The target is a DUF5667 domain-containing protein from Katanobacteria.

Target sequence: MLTWDEGSELIPYSTFKDSLRKSMELDENEQPSAIAEAYVKFTRDLREQIPEDNPKRAKAELDEREAQALADYLESRRKPPSKLDDKTLTALSNSLTTISAFLETVDGKMPKTLSILHLDVNMQIMKNEEADY

Starting minibinder sequence: ERKKREKKRRRKRELLKLLRRLKEILEDNEEDDDELREIYEEFKELLKLAKDDNDDDDDFIIDIFLSFFRFFRLFFRPFLR

Predicted complex (target, then binder):
Amino acid sequence: MLTWDEGSELIPYSTFKDSLRKSMELDENEQPSAIAEAYVKFTRDLREQIPEDNPKRAKAELDEREAQALADYLESRRKPPSKLDDKTLTALSNSLTTISAFLETVDGKMPKTLSILHLDVNMQIMKNEEADY
Amino acid sequence: ERKKREKKRRRKRELLKLLRRLKEILEDNEEDDDELREIYEEFKELLKLAKDDNDDDDDFIIDIFLSFFRFFRLFFRPFLR
Repeated sequence: MLTWDEGSELIPYSTFKDSLRKSMELDENEQPSAIAEAYVKFTRDLREQIPEDNPKRAKAELDEREAQALADYLESRRKPPSKLDDKTLTALSNSLTTISAFLETVDGKMPKTLSILHLDVNMQIMKNEEADY
Repeated sequence: ERKKREKKRRRKRELLKLLRRLKEILEDNEEDDDELREIYEEFKELLKLAKDDNDDDDDFIIDIFLSFFRFFRLFFRPFLR
């Protein structure tokens, strides 16, 4: 799921990992915003390295939009996941899944509020998809 | 086809139960190793059933499991990093 081409994108990856390590040194209440901002910067850095005509560009642009959606959500009134549209739910789920994978690589711990959000978002996605089975 | 759809629905329902149990553990700040082991074993069973049916759901189950890997680390030592 989190595969990357180590030969072409190493700097943004190491920068994001360092940002996550620094975020773990903050008070737990400050960590969600710091992590989300670091992830927005990471996805932006990756997108900026990809020429507009490269087939990987569309996914990089999507990843950046999804990262921004998480950051925006955390700065908002944080509607419960049952009131979020499917696009927003997917964006939050994808962003948190990716962040969780990177936190594992640096022996970091996802803040409790983000872990709960991730569970709630995934459960809501599953509930919304029940009619599709 | 009907049996396959019913199996997918059952797996989804069981996965929802596991996520609710994990959420309760997080909200109560109680990481009980026995309960976490039960959740881990049930995740493994759900993944096995999804793979046996060649179901696209196995990627979603894997993603959820990895997202919460820190809760299962002690039971999953060969993959610990």

Every structure here is predicted, and every verdict on binding is computed from those structures rather than measured.

Carrying L19M+L26I+N29D+R73Q, the first candidate is probably a stronger binder than the starting design. In the binder's first helix, M19 keeps leucine's contacts with target L119 and M123 and also reaches N122. I26 stays against target S115 and I116, while the backbone hydrogen bond to target K112 passes to binder E27. In the adjoining loop, D29 turns a hydrogen bond with K112 into a salt bridge, whereas Q73 in the third helix gives up a bridge to target E104. No swap can be credited alone, and all four enter the baseline, the best design so far.

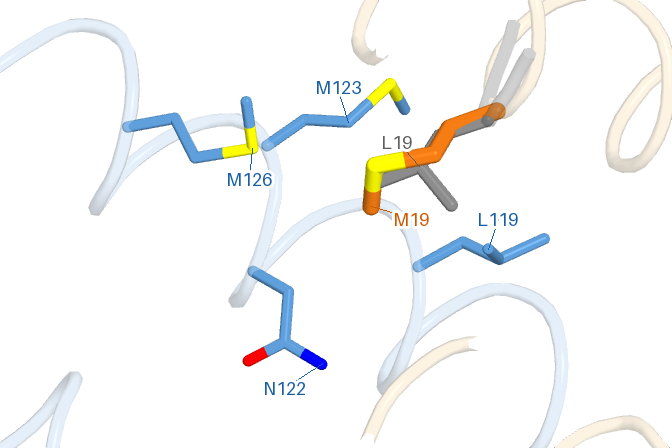
L19M beside target L119, N122, M123 and M126, with the old side chain gray, the new one orange and target residues blue. Dashes in these pictures mark polar contacts in a single prediction; some don't hold up in repeat predictions, and the text doesn't count them.

Consider K12I. Relative to the baseline, predicted affinity is lowered. K12, in the binder's first helix, lies against target M126 and forms a salt bridge with E129. Isoleucine touches M126 and E130 but cannot pair with a charge. The binder shifts, and its F60 leaves target N122 and M126. Lysine seems suited here because it offers both a hydrocarbon stem and a positive tip, and it stays.

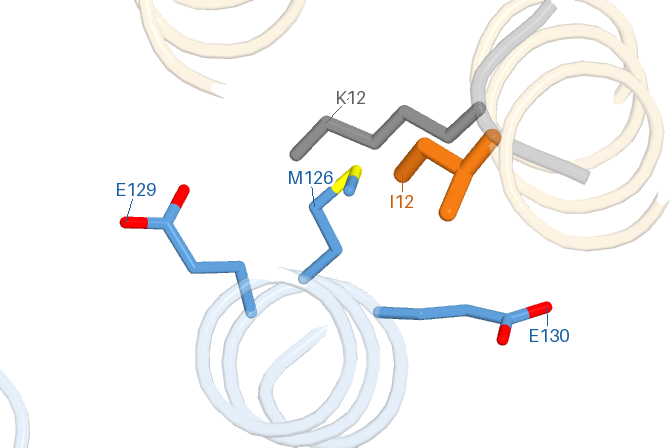
K12I beside target M126, E129 and E130.

The R20E variant should bind about as well as the baseline. Binder R20 sits near the like charge of target K127, while glutamate only grazes target M123. Removing the apparent repulsion brings no clear benefit, perhaps because these flexible side chains can already avoid each other. R20 is kept.

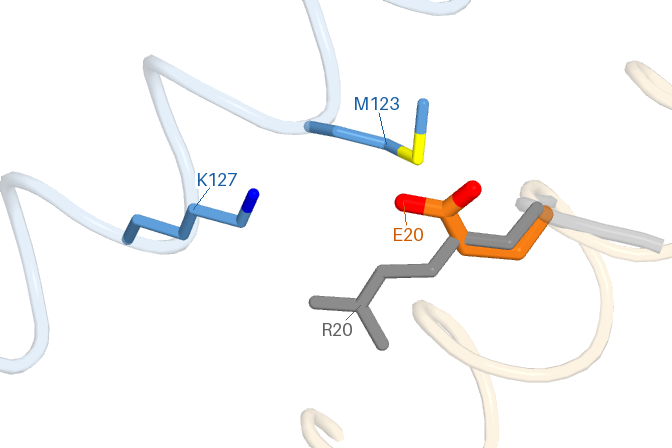
R20E near target M123 and K127.

Against the baseline, R9G+L16A sharply lowers predicted affinity. Binder R9 only brushes target E130, but L16 rests on M123, M126 and K127, and alanine scarcely reaches the two methionines. The pose changes, and binder K12 and F60 both lose target M126. Lost nonpolar packing is a likely cause, although glycine, which makes no lasting contact, may also loosen the first helix. Both swaps are dropped.

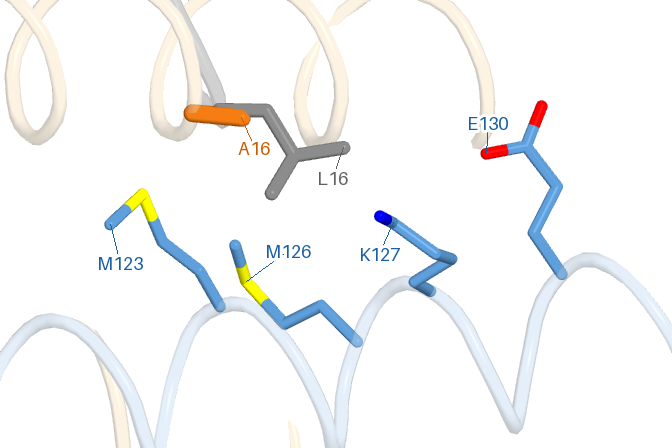
L16A facing target M123, M126, K127 and E130.

With L16I+K23G+D29Q+F60Q, the candidate is probably a far weaker binder than the baseline. It cannot be placed reliably on the target, so its new contacts are unknown. The swaps remove the binder's charged partners for target D120 and K112, along with the ring that covers N122 and M126, and reshape binder position 16. The blame cannot be divided, and the baseline stands.

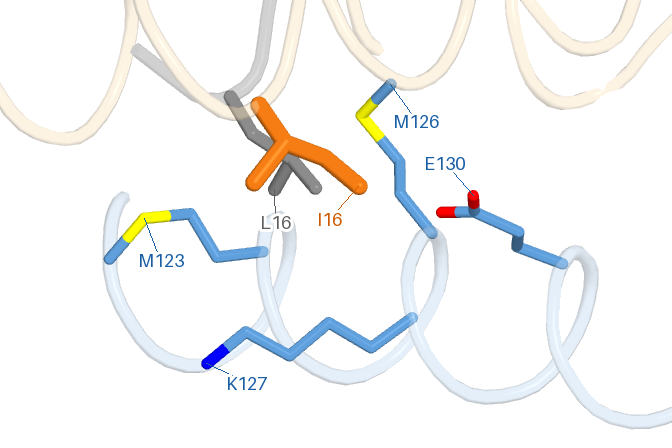
L16I with target M123, M126, K127 and E130.

Consider R9K+L16I+L66R. Predicted affinity rises above the baseline. Binder I16 covers the same target residues as leucine, M123, M126 and K127, and K9 lightly touches E130 and Y133. In the third helix, R66 just reaches target E104, where leucine has no regular contact. Elsewhere, binder R13 settles against target E130 and binder D63 against target T97. These small adjustments may add up to a closer fit, and all three swaps are carried forward.

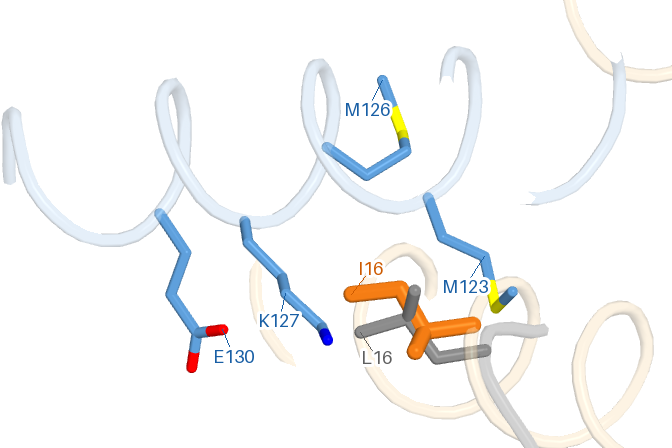
L16I against target M123, M126, K127 and E130.

The R13M+F69W+R70N variant should bind much less tightly than the baseline. M13 forfeits the salt bridge to target E130, and W69 loses even phenylalanine's faint touch on target E104. N70 escapes the like charge of target K109 but also stops packing there, merely skimming T97 and S100. The binder moves, taking its F60 off target N122 and M126. The broken bridge plausibly contributes, though it is not tested alone. None of the swaps is kept.

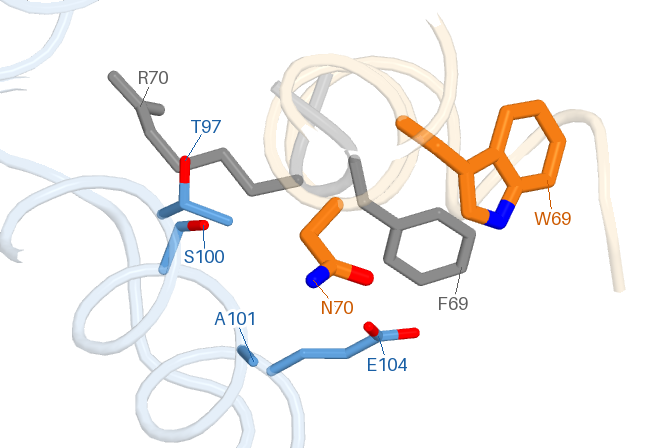
R70N and F69W near target T97, S100, A101 and E104, with the old binder laid onto the new pose.

Compared with the baseline, K9R+L22Y+I26L+D29E greatly lowers modelled affinity. Binder R9 remains peripheral, and Y22 still meets target L119, though it brings a hydroxyl to a nonpolar contact. L26 keeps target I116 and takes the K112 backbone hydrogen bond from binder E27, while E29 loses the salt bridge to K112. A new bridge from binder R70 to target E104 apparently cannot compensate, and the candidate is set aside.

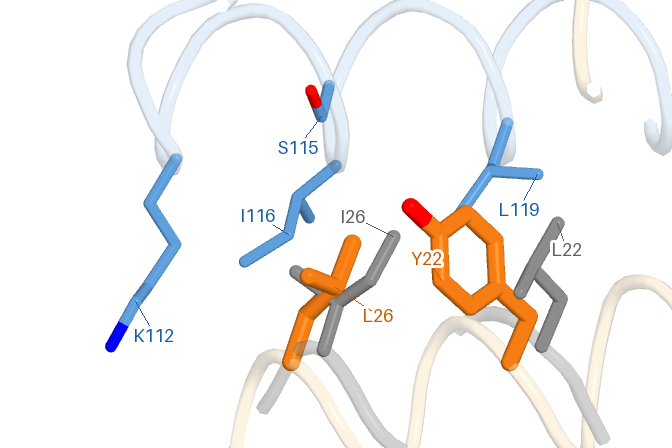
I26L and L22Y beside target K112, S115, I116 and L119.

Carrying D29E alone, the binder is probably far weaker than the baseline. Both acids form a salt bridge with target K112, so that contact does not explain the result. The pose does change: binder E31 gains a bridge to target K109, while binder K12, R13 and F60 lose packing on M126, E130 and N122, respectively. In this sequence, the longer side chain may be accommodated at the expense of distant contacts. D29 stays.

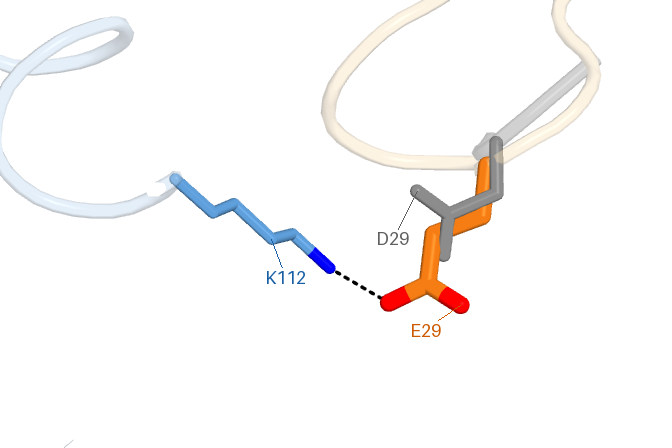
D29E beside target K112.

Consider I16E. Expected affinity falls below the baseline. Isoleucine spans target M123, M126 and K127, whereas glutamate retains only M123 and forms no salt bridge with the lysine. Binder R13 also stops packing against target E130. The methionine patch appears to prefer a nonpolar partner to a carboxylate, which is costly to strip of water, and I16 is retained.

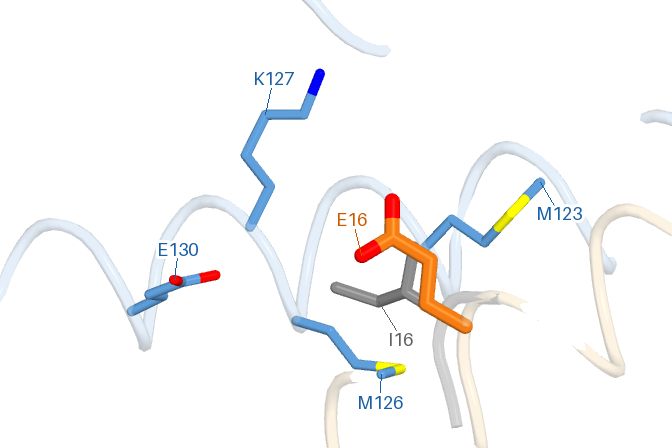
I16E facing target M123, M126, K127 and E130.

The F69R variant should bind more tightly than the baseline. From the binder's third helix, phenylalanine hardly reaches target E104, but arginine forms a salt bridge with it. With no other swap or contact change involved, the gain most likely comes from giving this acid a long, positive partner. R69 joins the baseline.

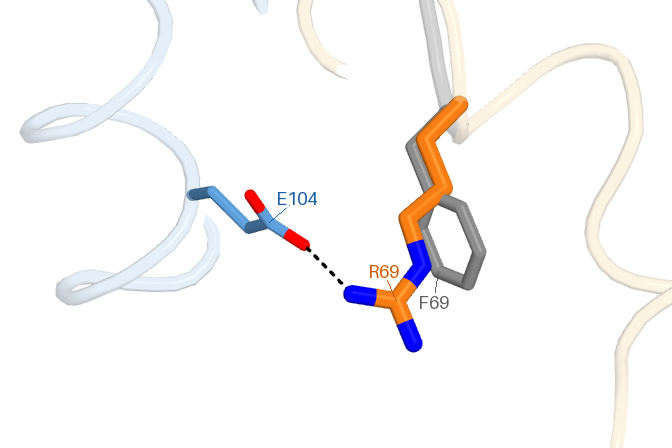
F69R beside target E104.

Set against this baseline, L22Q+D29K+F68E steeply lowers predicted affinity. Binder Q22 still contacts target L119, but is more polar than leucine. K29 replaces the salt bridge to target K112 with a glancing contact between like charges. Binder F68 lies across target S115, H118 and L119, whereas E68 only grazes L119, and the pose shifts. Each swap is a plausible chemical mismatch, and none is adopted.

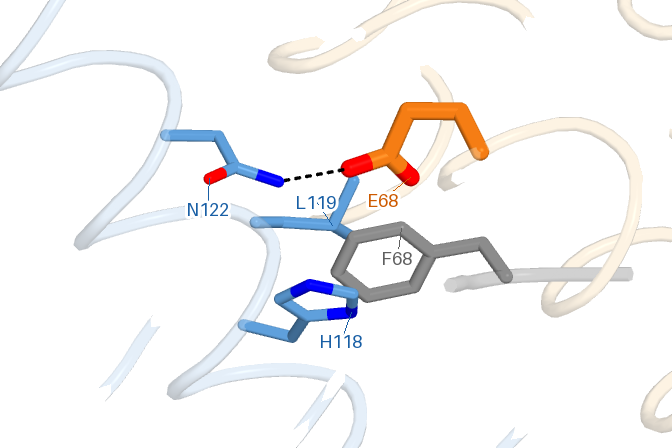
F68E near target H118, L119 and N122, with the old binder laid onto the new pose.

With R13Y+D57K+S67L, the candidate probably binds far more weakly than the baseline. Y13 loses the bridge to target E130. K57 removes a like-charge encounter with target E129 but finds no stable partner, and L67 trades serine's backbone hydrogen bond to target S100 for packing on T97. The binder repositions, and its F68 loses target S115. The lost polar links may help hold the helices in register, and the baseline keeps them.

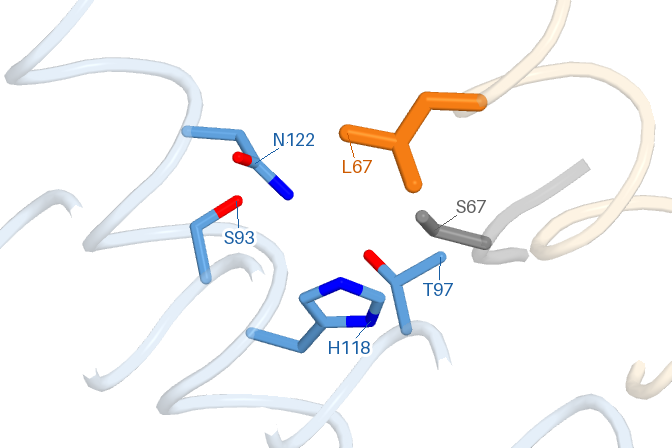
S67L near target S93, T97, H118 and N122, with the old binder laid onto the new pose.

Consider I16A+F68A. Computed affinity drops far below the baseline. Binder A16 has only a faint hold on target M123 and M126, and A68 loses the ring's contacts with S115, H118 and L119. The pose moves as well. Trimming a large nonpolar side chain from each contacting helix probably leaves the interface underfilled, so both swaps are discarded.

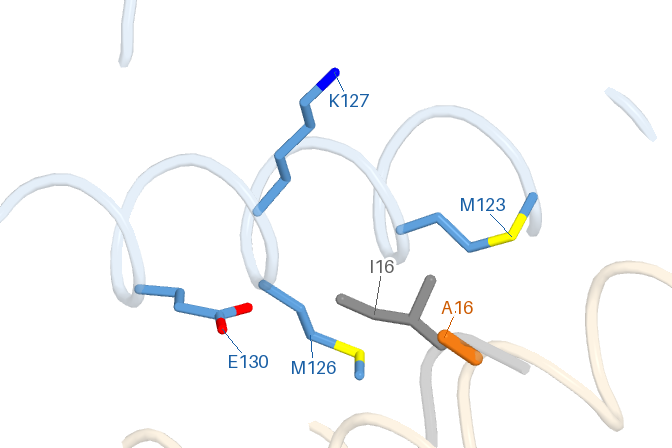
I16A facing target M123, M126, K127 and E130.

The L22F+F68M variant should bind much less tightly than the baseline. Binder F22 meets target L119 as leucine does, but M68 only brushes L119 and N122, giving up S115 and H118. As the binder shifts, its F60 leaves target N122 and its D63 leaves T97. Both swaps preserve nonpolar character, which suggests that shape matters too. Neither is carried forward.

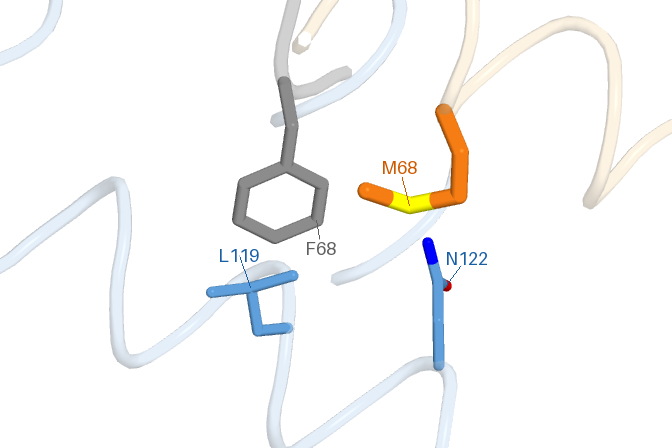
F68M near target L119 and N122, with the old binder laid onto the new pose.

Relative to the baseline, L22M+F68V+R70W lowers predicted affinity. Binder M22 and V68 both contact target L119, but valine falls short of S115 and H118. W70 removes the like charge beside target K109, lies along D107, G108 and K109, and hydrogen-bonds to the G108 backbone. Meanwhile, binder S67 loses its bond to target S100. The new contacts seem not to repay the losses, and the baseline is unchanged.

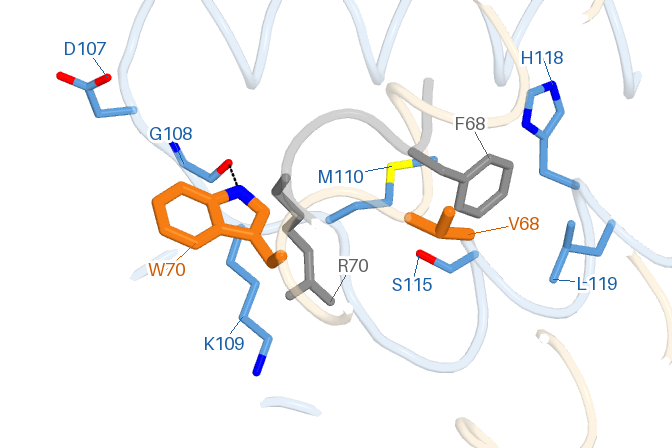
R70W and F68V with target D107, G108, K109, M110, S115, H118 and L119.

Carrying D29E+D59K, the candidate is probably a stronger binder than the baseline. E29 preserves the salt bridge to target K112, and position 59 in the binder's third helix has no persistent target contact before or after. Farther away, binder R5 gains packing on target Y133, and binder K12 on E129 and E130. Since D29E alone fares poorly in the earlier background, the difference may lie with K59, R69 or their combination with it, although the local contacts do not show how. Both swaps are adopted.

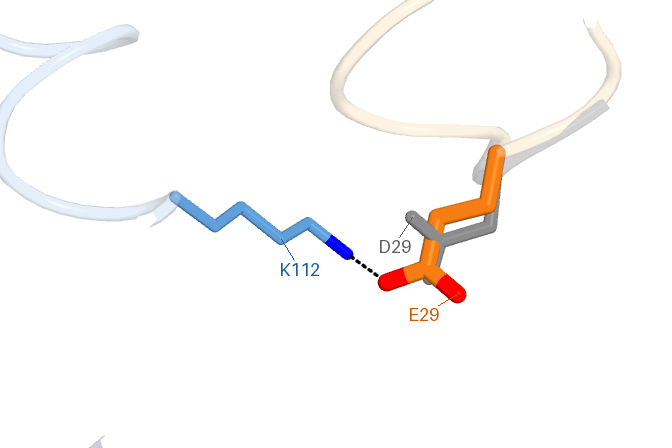
D29E next to target K112.

Consider K12I+E29D+F68M. Predicted affinity is greatly lowered from the baseline. Binder D29 still pairs with target K112, but I12 loses the bridge to E129 and the contact with Y133, resting on M126 and E130. M68 abandons target S115, H118 and L119 for N122, and in the shifted pose binder F60 leaves N122 and M126. The losses echo earlier swaps at binder positions 12 and 68, and the baseline stands.

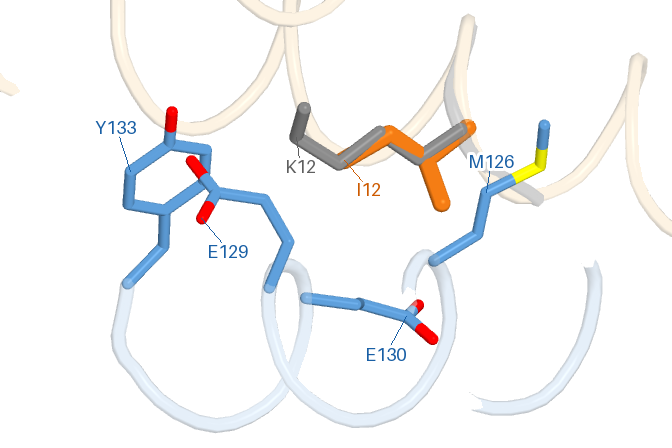
K12I beside target M126, E129, E130 and Y133.

The best design overall is the D29E+D59K candidate, which has a confidently modelled interface and is predicted to bind far better than the start. In all, it carries R9K+L16I+L19M+L26I+N29E+D59K+L66R+F69R+R73Q.

Final sequence: ERKKREKKKRRKRELIKLMRRLKEIIEDEEEDDDELREIYEEFKELLKLAKDDNDDDDKFIIDIFRSFRRFFQLFFRPFLR

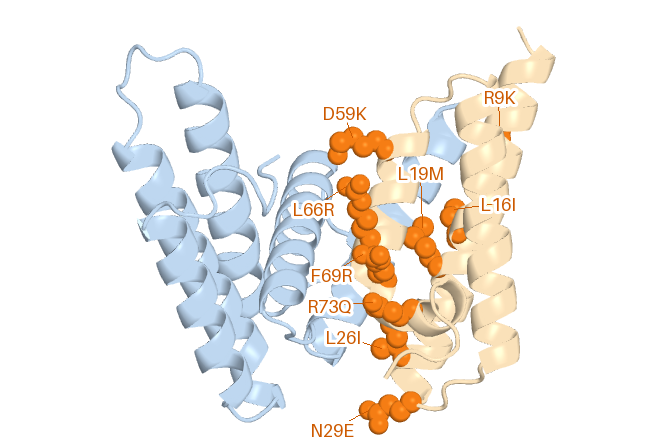
The whole final complex, with the target pale blue, the binder pale orange and side chains that differ from the start as orange spheres.

The predictions favor a binder that covers the target's nonpolar stripe of I116, L119, M123 and M126. The binder's first helix supplies I16, M19, L22 and I26, with a substantial aliphatic side chain preferred at 16. Its third helix supplies F60 and F68. Every candidate replacing F68 fares worse, though always alongside other swaps, and many weaker predictions displace F60 from target N122.

Around this stripe, the predictions favor complementary charges. Single swaps support binder K12 opposite target E129 and binder R69 opposite E104. Less direct evidence supports binder R13 opposite E130, K23 opposite D120, and an acid at 29 opposite K112, whose preferred length appears to depend on the surrounding sequence. They disfavor shrinking or charging the central nonpolar residues, replacing the binder's K12 or R13 with neutral side chains, and gaining contacts at the rim at the cost of packing in the middle.